Nanobody variants against a VapC family toxin

The target, a type II toxin-antitoxin system VapC family toxin from Sphingomonadaceae: MILADSSIWIDHLRDTDRDMAAMLNAGRILTHPFIIGEIALGSMRNRRTILHMLRRLPEVVQARNAEVDMLIEQIPLFNLGIGYIDAHLLVSARLTPGSSIWTRDRRLLQAAALLGVDRHMDRPH

The starting nanobody: QVQLVESGGGMVQPGGSLRLSCAASGFTSNDYNSHWVRRAPGKGPEWVSTITDSSNFISYADSVEGRFTISRDNAKNTLYLQMNSLKPEDTALYYCAKTNVASRSIGDMYWGQGTQVTVSS

The predicted pose of the binder on its target:
Amino acid sequence: MILADSSIWIDHLRDTDRDMAAMLNAGRILTHPFIIGEIALGSMRNRRTILHMLRRLPEVVQARNAEVDMLIEQIPLFNLGIGYIDAHLLVSARLTPGSSIWTRDRRLLQAAALLGVDRHMDRPH
Amino acid sequence: QVQLVESGGGMVQPGGSLRLSCAASGFTSNDYNSHWVRRAPGKGPEWVSTITDSSNFISYADSVEGRFTISRDNAKNTLYLQMNSLKPEDTALYYCAKTNVASRSIGDMYWGQGTQVTVSS
Repeated sequence: MILADSSIWIDHLRDTDRDMAAMLNAGRILTHPFIIGEIALGSMRNRRTILHMLRRLPEVVQARNAEVDMLIEQIPLFNLGIGYIDAHLLVSARLTPGSSIWTRDRRLLQAAALLGVDRHMDRPH
Repeated sequence: QVQLVESGGGMVQPGGSLRLSCAASGFTSNDYNSHWVRRAPGKGPEWVSTITDSSNFISYADSVEGRFTISRDNAKNTLYLQMNSLKPEDTALYYCAKTNVASRSIGDMYWGQGTQVTVSS
């Protein structure tokens, strides 16, 4: 199961990504309320249809603020060049068995690997 | 029970080299991302480097990139950090850590006890 960040979604909505389309059809894509919120703040065609689809996707276990704040200090996640929403996605994926982060952001991928939620689960066997 | 034991620390002059090792025992699979983290005197932890379970992604902190090399020997269950062109600011207690990528509790990150690296004239 894959949690794609906002940039993966925005790129897919602008120009269809074959891997995203295949994973959506296989039911392998998870959402997070913060990802839906970030997409909803943007300008898009077919807004109602897209937001309806996003809200029907399965959700990760949503991390609590206290859990995120603890892991920021203990791992550490600070000074890695990631944002607070990024930290919520990482910890939420960590709490969700069988999930991993899909991102093209180098810094988010480094933090994902530190938490063991990098996209290695998407590779061929 | 799982255990991580670092070794290879010591005193070295600026511009010198050291190779750190981290021996892993009690781990039943290779489903772990492996990391080096350091703690300098009076500072909090600082991530240094990561190698993923399949070795398909390797990353370094900007402060060490080009000078440090992470590697792994799965047959020996050993993680390495080759440190070249050492500077006084590299002085720290160096820990290895492992994150389970197959099992997902917050408590599945394992730490060693650390090995001291001191870079001074």

The site spanned helices and loops of the toxin. It offered hydrophobic side chains (L71, I75, L95, L114, L115), accessible backbone around A113 to G116, and the charged R94 and D118. The nanobody met it with all three CDRs and framework residues P45 and W47. All structures and outcomes here were predicted by a model, and none was measured experimentally. Each step was compared with the baseline, the best design up to that point.

1. I106L changed a CDR3 residue that rested against the target's L71 and L95. The replacement was predicted to be helpful and became the baseline. Leucine kept L95 and traded L71 for the target's E67 and R94, while binder R104 lost its hydrogen bond to the backbone of target G116. Moving the branch point outward may have fitted this patch better without sacrificing hydrophobicity.

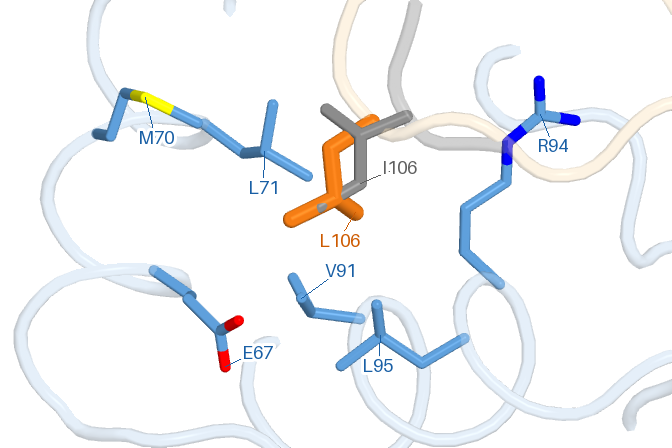
I106L, with the old side chain in gray, the new one in orange, and target residues including E67, L71, R94 and L95 in blue. In every panel, a dashed line is a polar contact in that particular model; a bond that most other predictions lack is treated as absent in the text.

2. T99I/R104P altered two CDR3 residues. T99 hydrogen-bonded to the backbone of target L114 and touched L115; R104 lay against target R94 and bonded to the backbone of A93, T96 and S99. The pair was predicted to bind far worse, and no reliable pose emerged. Neither new side chain can donate a hydrogen bond, and proline also constrains the loop, so either could have been responsible.

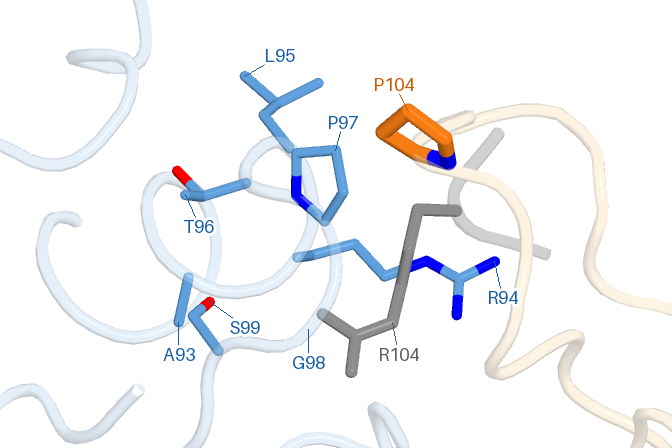
R104P beside the target stretch from A93 to S99.

3. In N33S/T50E, the CDR1 asparagine had hydrogen-bonded to target D118 and the A113 backbone, and the CDR2 threonine had touched A113. This step was expected to hurt badly. The nanobody could not be placed with confidence. Serine may have been too short to bridge both partners, or glutamate too large and charged for the space beside A113.

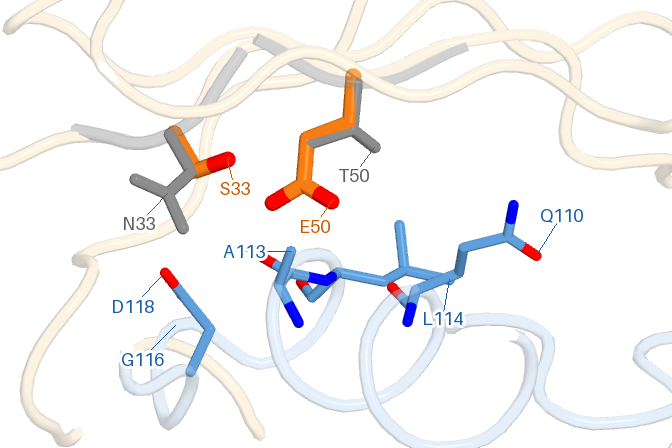
N33S/T50E laid onto the baseline pose, near target Q110, A113 and D118.

4. N33D changed that asparagine alone, with its bonds to target A113 and D118. It was predicted to destabilize the complex severely, leaving the pose uncertain. Aspartate has nearly the same shape, so chemistry was the likely cause: it lacks the amide donor and would put a negative charge beside D118.

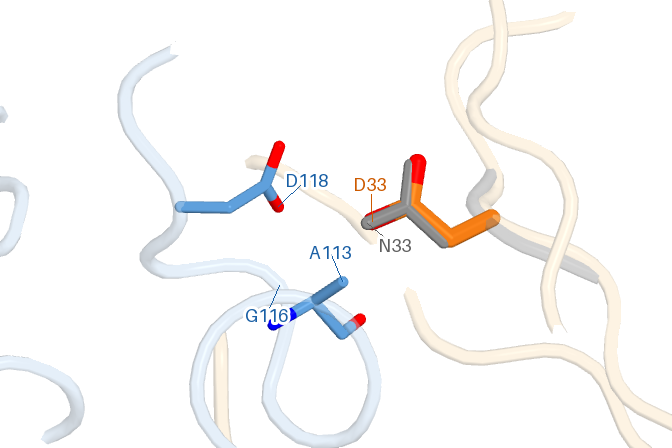
N33D laid onto the baseline pose, with target A113, G116 and D118.

5. H35L/L106D replaced a CDR1 histidine touching target L114 and the leucine lying against target E67, R94 and L95. Much worse binding was predicted, with no dependable arrangement of the two proteins. Aspartate would plausibly be unwelcome between an acid and a leucine, though its effect was not separated from that of H35L.

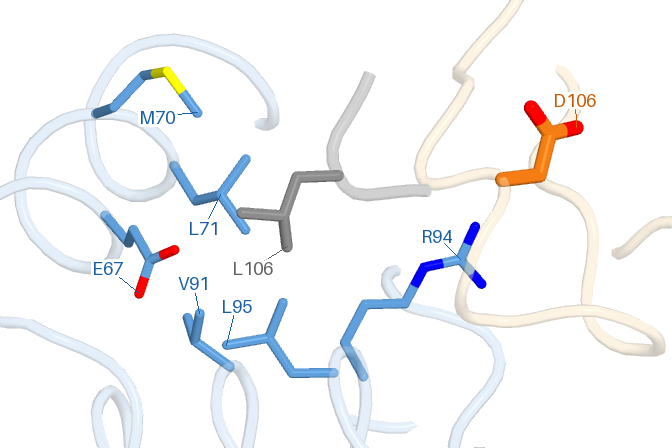
L106D laid onto the baseline pose, near target E67, R94 and L95.

6. R104W/L106R exchanged the arginine that bonded to the target's backbone at A93, T96 and S99, along with the leucine beside target E67, R94 and L95. Together they were predicted to be very harmful, and the model settled on no trustworthy pose. Tryptophan probably could not reproduce arginine's spread of hydrogen bonds, and the new arginine may have suited the partly hydrophobic patch poorly.

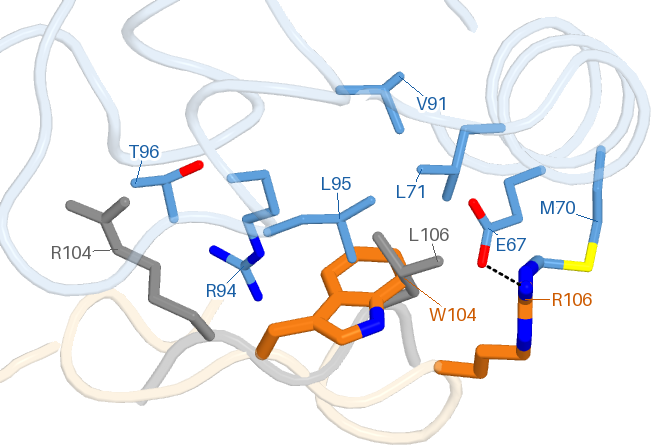
R104W/L106R with target residues including E67, R94, L95 and T96.

7. T99S/N100Y changed neighbors in CDR3. T99 contacted target L114 and L115, and N100 bonded through its own backbone to target R94. The variant was predicted to bind much worse. Its contacts could not be read reliably. Serine keeps the hydroxyl but drops a methyl group, so lost packing was one possibility and crowding by tyrosine another.

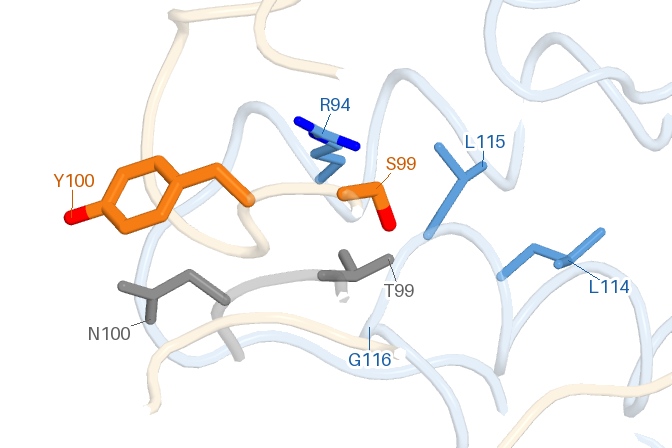
T99S/N100Y with target R94, L114, L115 and G116.

8. F57L/M109F involved a CDR2 phenylalanine then touching target L109, A113 and H120, and a CDR3 methionine touching target I75. The combination was predicted to stabilize the complex and was carried forward. Binder L57 kept only target L109, whereas binder F109 reached target I75, R94 and L115. The binder's T50 and S59 swapped packing contacts for hydrogen bonds to target Q110, and its R104 lost the bond to target A93. The new ring may have filled the hydrophobic surface better, but neither replacement was tried alone.

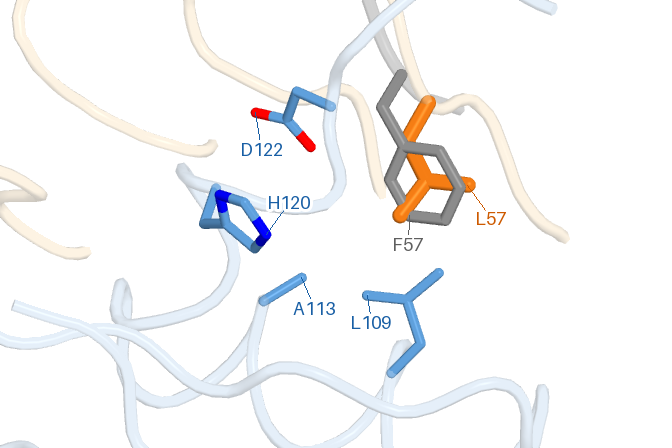
F57L with target L109, A113, H120 and D122.

9. V101E replaced a CDR3 valine that, in this baseline, leaned on target R119. The prediction was strong destabilization, without a credible pose. A salt bridge to R119 might have seemed available, but nearby target D118 and backbone carbonyls may have made the spot unfavorable for a carboxylate.

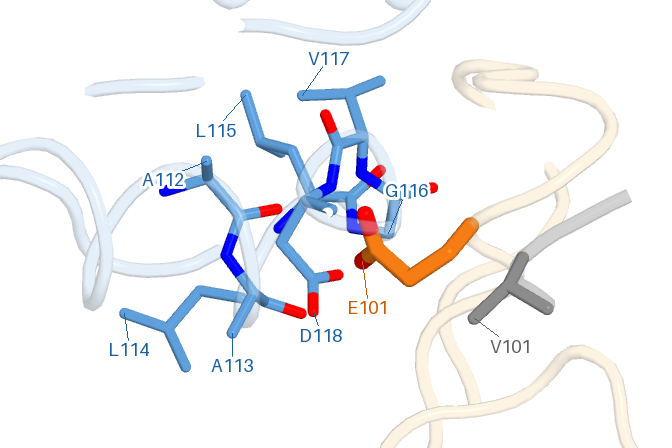
V101E laid onto the baseline pose, beside target A112 through D118.

10. Before R104Q/L106Y, the arginine lay along target R94, T96 and P97 and bonded to the S99 backbone, while the leucine touched target E67 and L95. These replacements were expected to hurt greatly. The nanobody shifted, neither new residue held a consistent contact, and binder P45, T50 and L57 lost their contacts with target F78, Q110 and L109, respectively. Glutamine's shorter reach or tyrosine's bulk may have unseated CDR3.

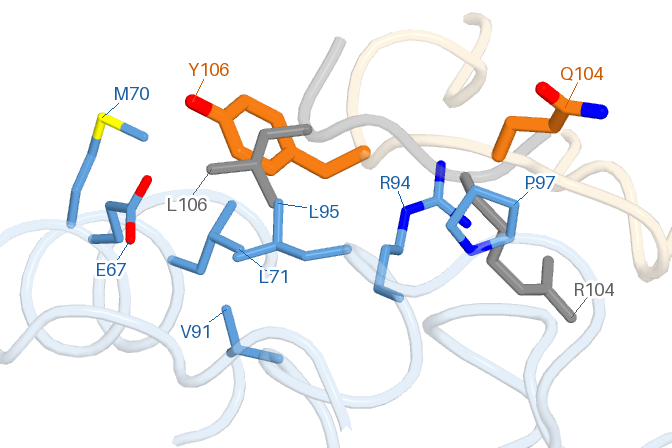
R104Q/L106Y with target residues including E67, R94, L95 and P97.

11. N33Q/S105K lengthened both the asparagine bonded to target A113 and D118 and a CDR3 serine whose backbone bonded to target R94. The step was predicted to be highly harmful. No convincing complex was modelled. The extra methylene may have misaligned the amide, or lysine may have been repelled by R94.

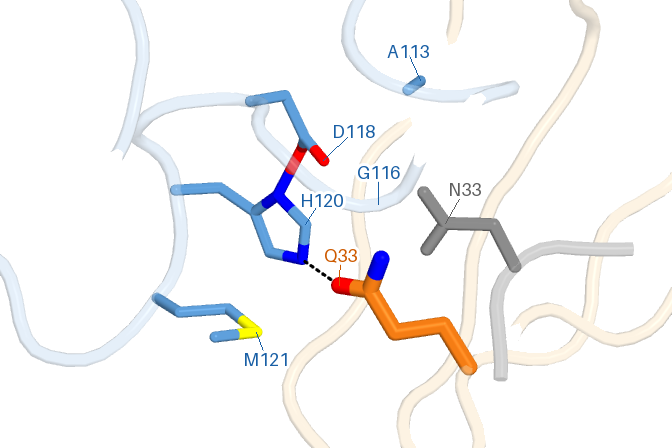
N33Q with target residues including A113, G116 and D118.

12. T99N acted alone on the threonine that nestled against target L114 and L115 and bonded to the L114 backbone. Predicted binding was far worse, and the nanobody's placement was unresolved. Asparagine can also donate hydrogen bonds, which suggested that polarity was not enough and that threonine's compact pairing of hydroxyl and methyl mattered.

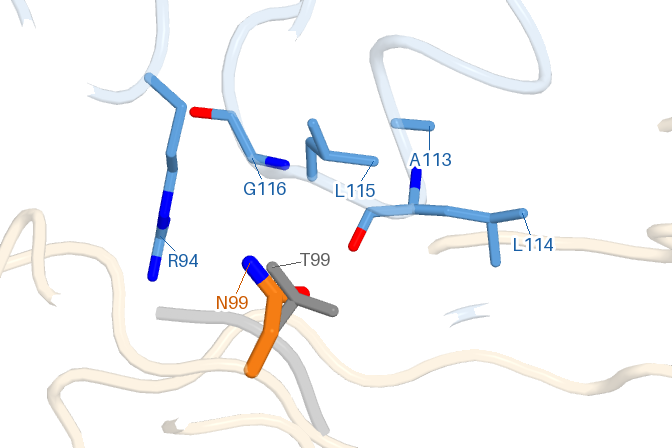
T99N with target R94 and A113 through G116.

13. S54T/S105G changed a CDR2 serine that only grazed target D122 and the serine whose backbone bonded to target R94. It was expected to help and became the baseline. T54 just brushed target R123, and G105 kept the backbone bonds. Binder R104 gained contact with target V117, and binder L106 with target L71. Glycine's flexibility may have let CDR3 settle closer, although a contribution from T54 could not be excluded.

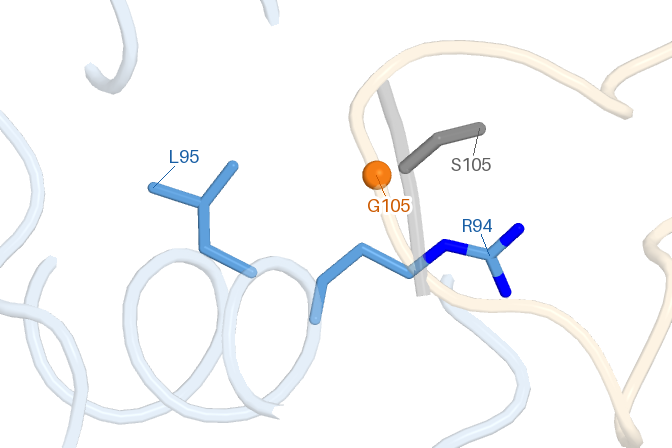
S105G with target R94 and L95.

14. S103N replaced a CDR3 serine whose side chain hydrogen-bonded to target R94. This was predicted to destabilize the complex greatly. N103 reached R94 through its backbone instead, the pose moved, and binder R104 lost its hold on target T96, P97 and G116. The small hydroxyl probably helped position the loop for its neighbor.

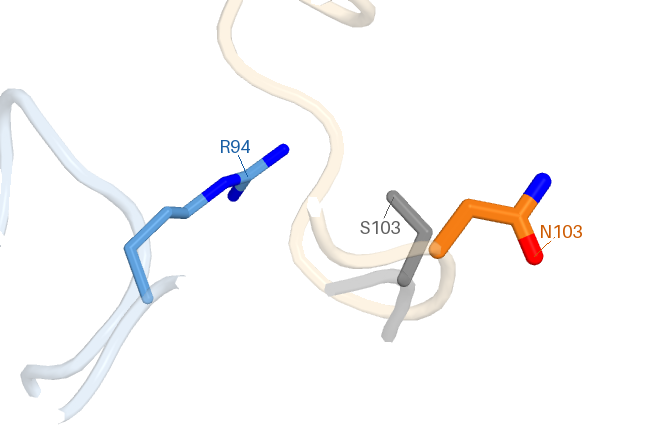
S103N beside target R94.

15. G105K added a long side chain where the binder's backbone bonded to both the backbone and side chain of target R94. The variant was predicted to bind far worse. The bond between the two backbones disappeared, as did binder S103's bond to R94 and binder R104's contacts with target G116 and V117. Lysine's size or positive charge likely disturbed the loop's fit around R94.

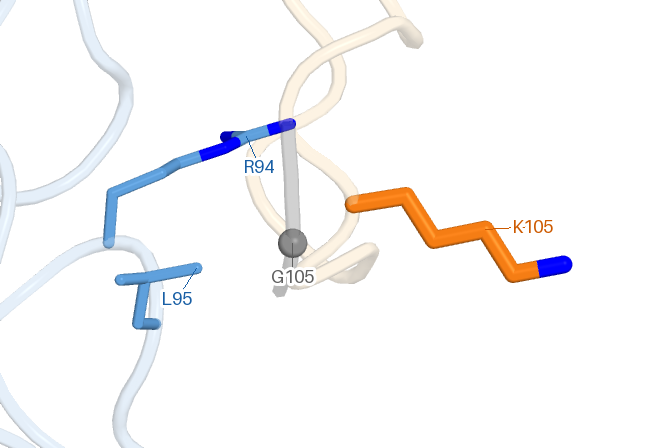
G105K with target R94 and L95.

The best design overall carried S54T/F57L/S105G/I106L/M109F and was predicted to bind far better than the start: QVQLVESGGGMVQPGGSLRLSCAASGFTSNDYNSHWVRRAPGKGPEWVSTITDTSNLISYADSVEGRFTISRDNAKNTLYLQMNSLKPEDTALYYCAKTNVASRGLGDFYWGQGTQVTVSS

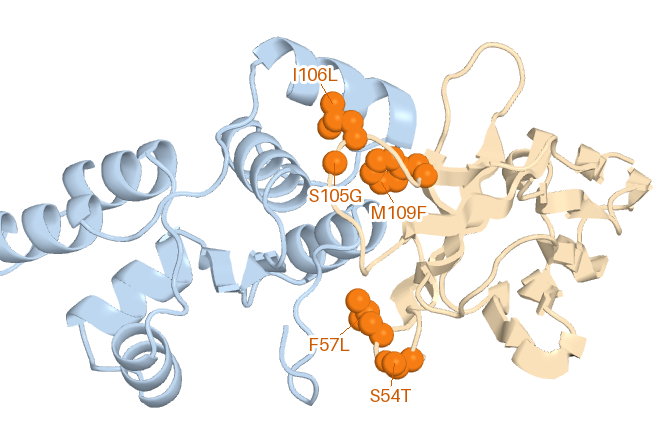
The final complex, with the target in pale blue, the binder in pale orange and side chains that differ from the start as orange spheres.

The predictions favored a CDR3 fitted closely around target R94, bonding to it through the binder's S103 side chain and its backbone at 100, 105 and 107. The best design had glycine at 105 and arginine at 104, which reached the target's backbone despite the like charge of R94. Leucine at binder position 106 and phenylalanine at 109 covered the hydrophobic helices, while binder H35 and W47 lay against target L114. Compact hydrogen-bond donors were preferred at the target's A113 and L114 backbone, namely asparagine at binder position 33 and threonine at 99. In CDR2, the hydroxyls of T50 and S59 engaged target Q110.

Single replacements argued against an acid at binder position 33 or 101, asparagine at 99 or 103, and lysine at 105. Removing R104, or putting a charged or aromatic residue at 106, was also disfavored in the predictions, though only ever in paired replacements.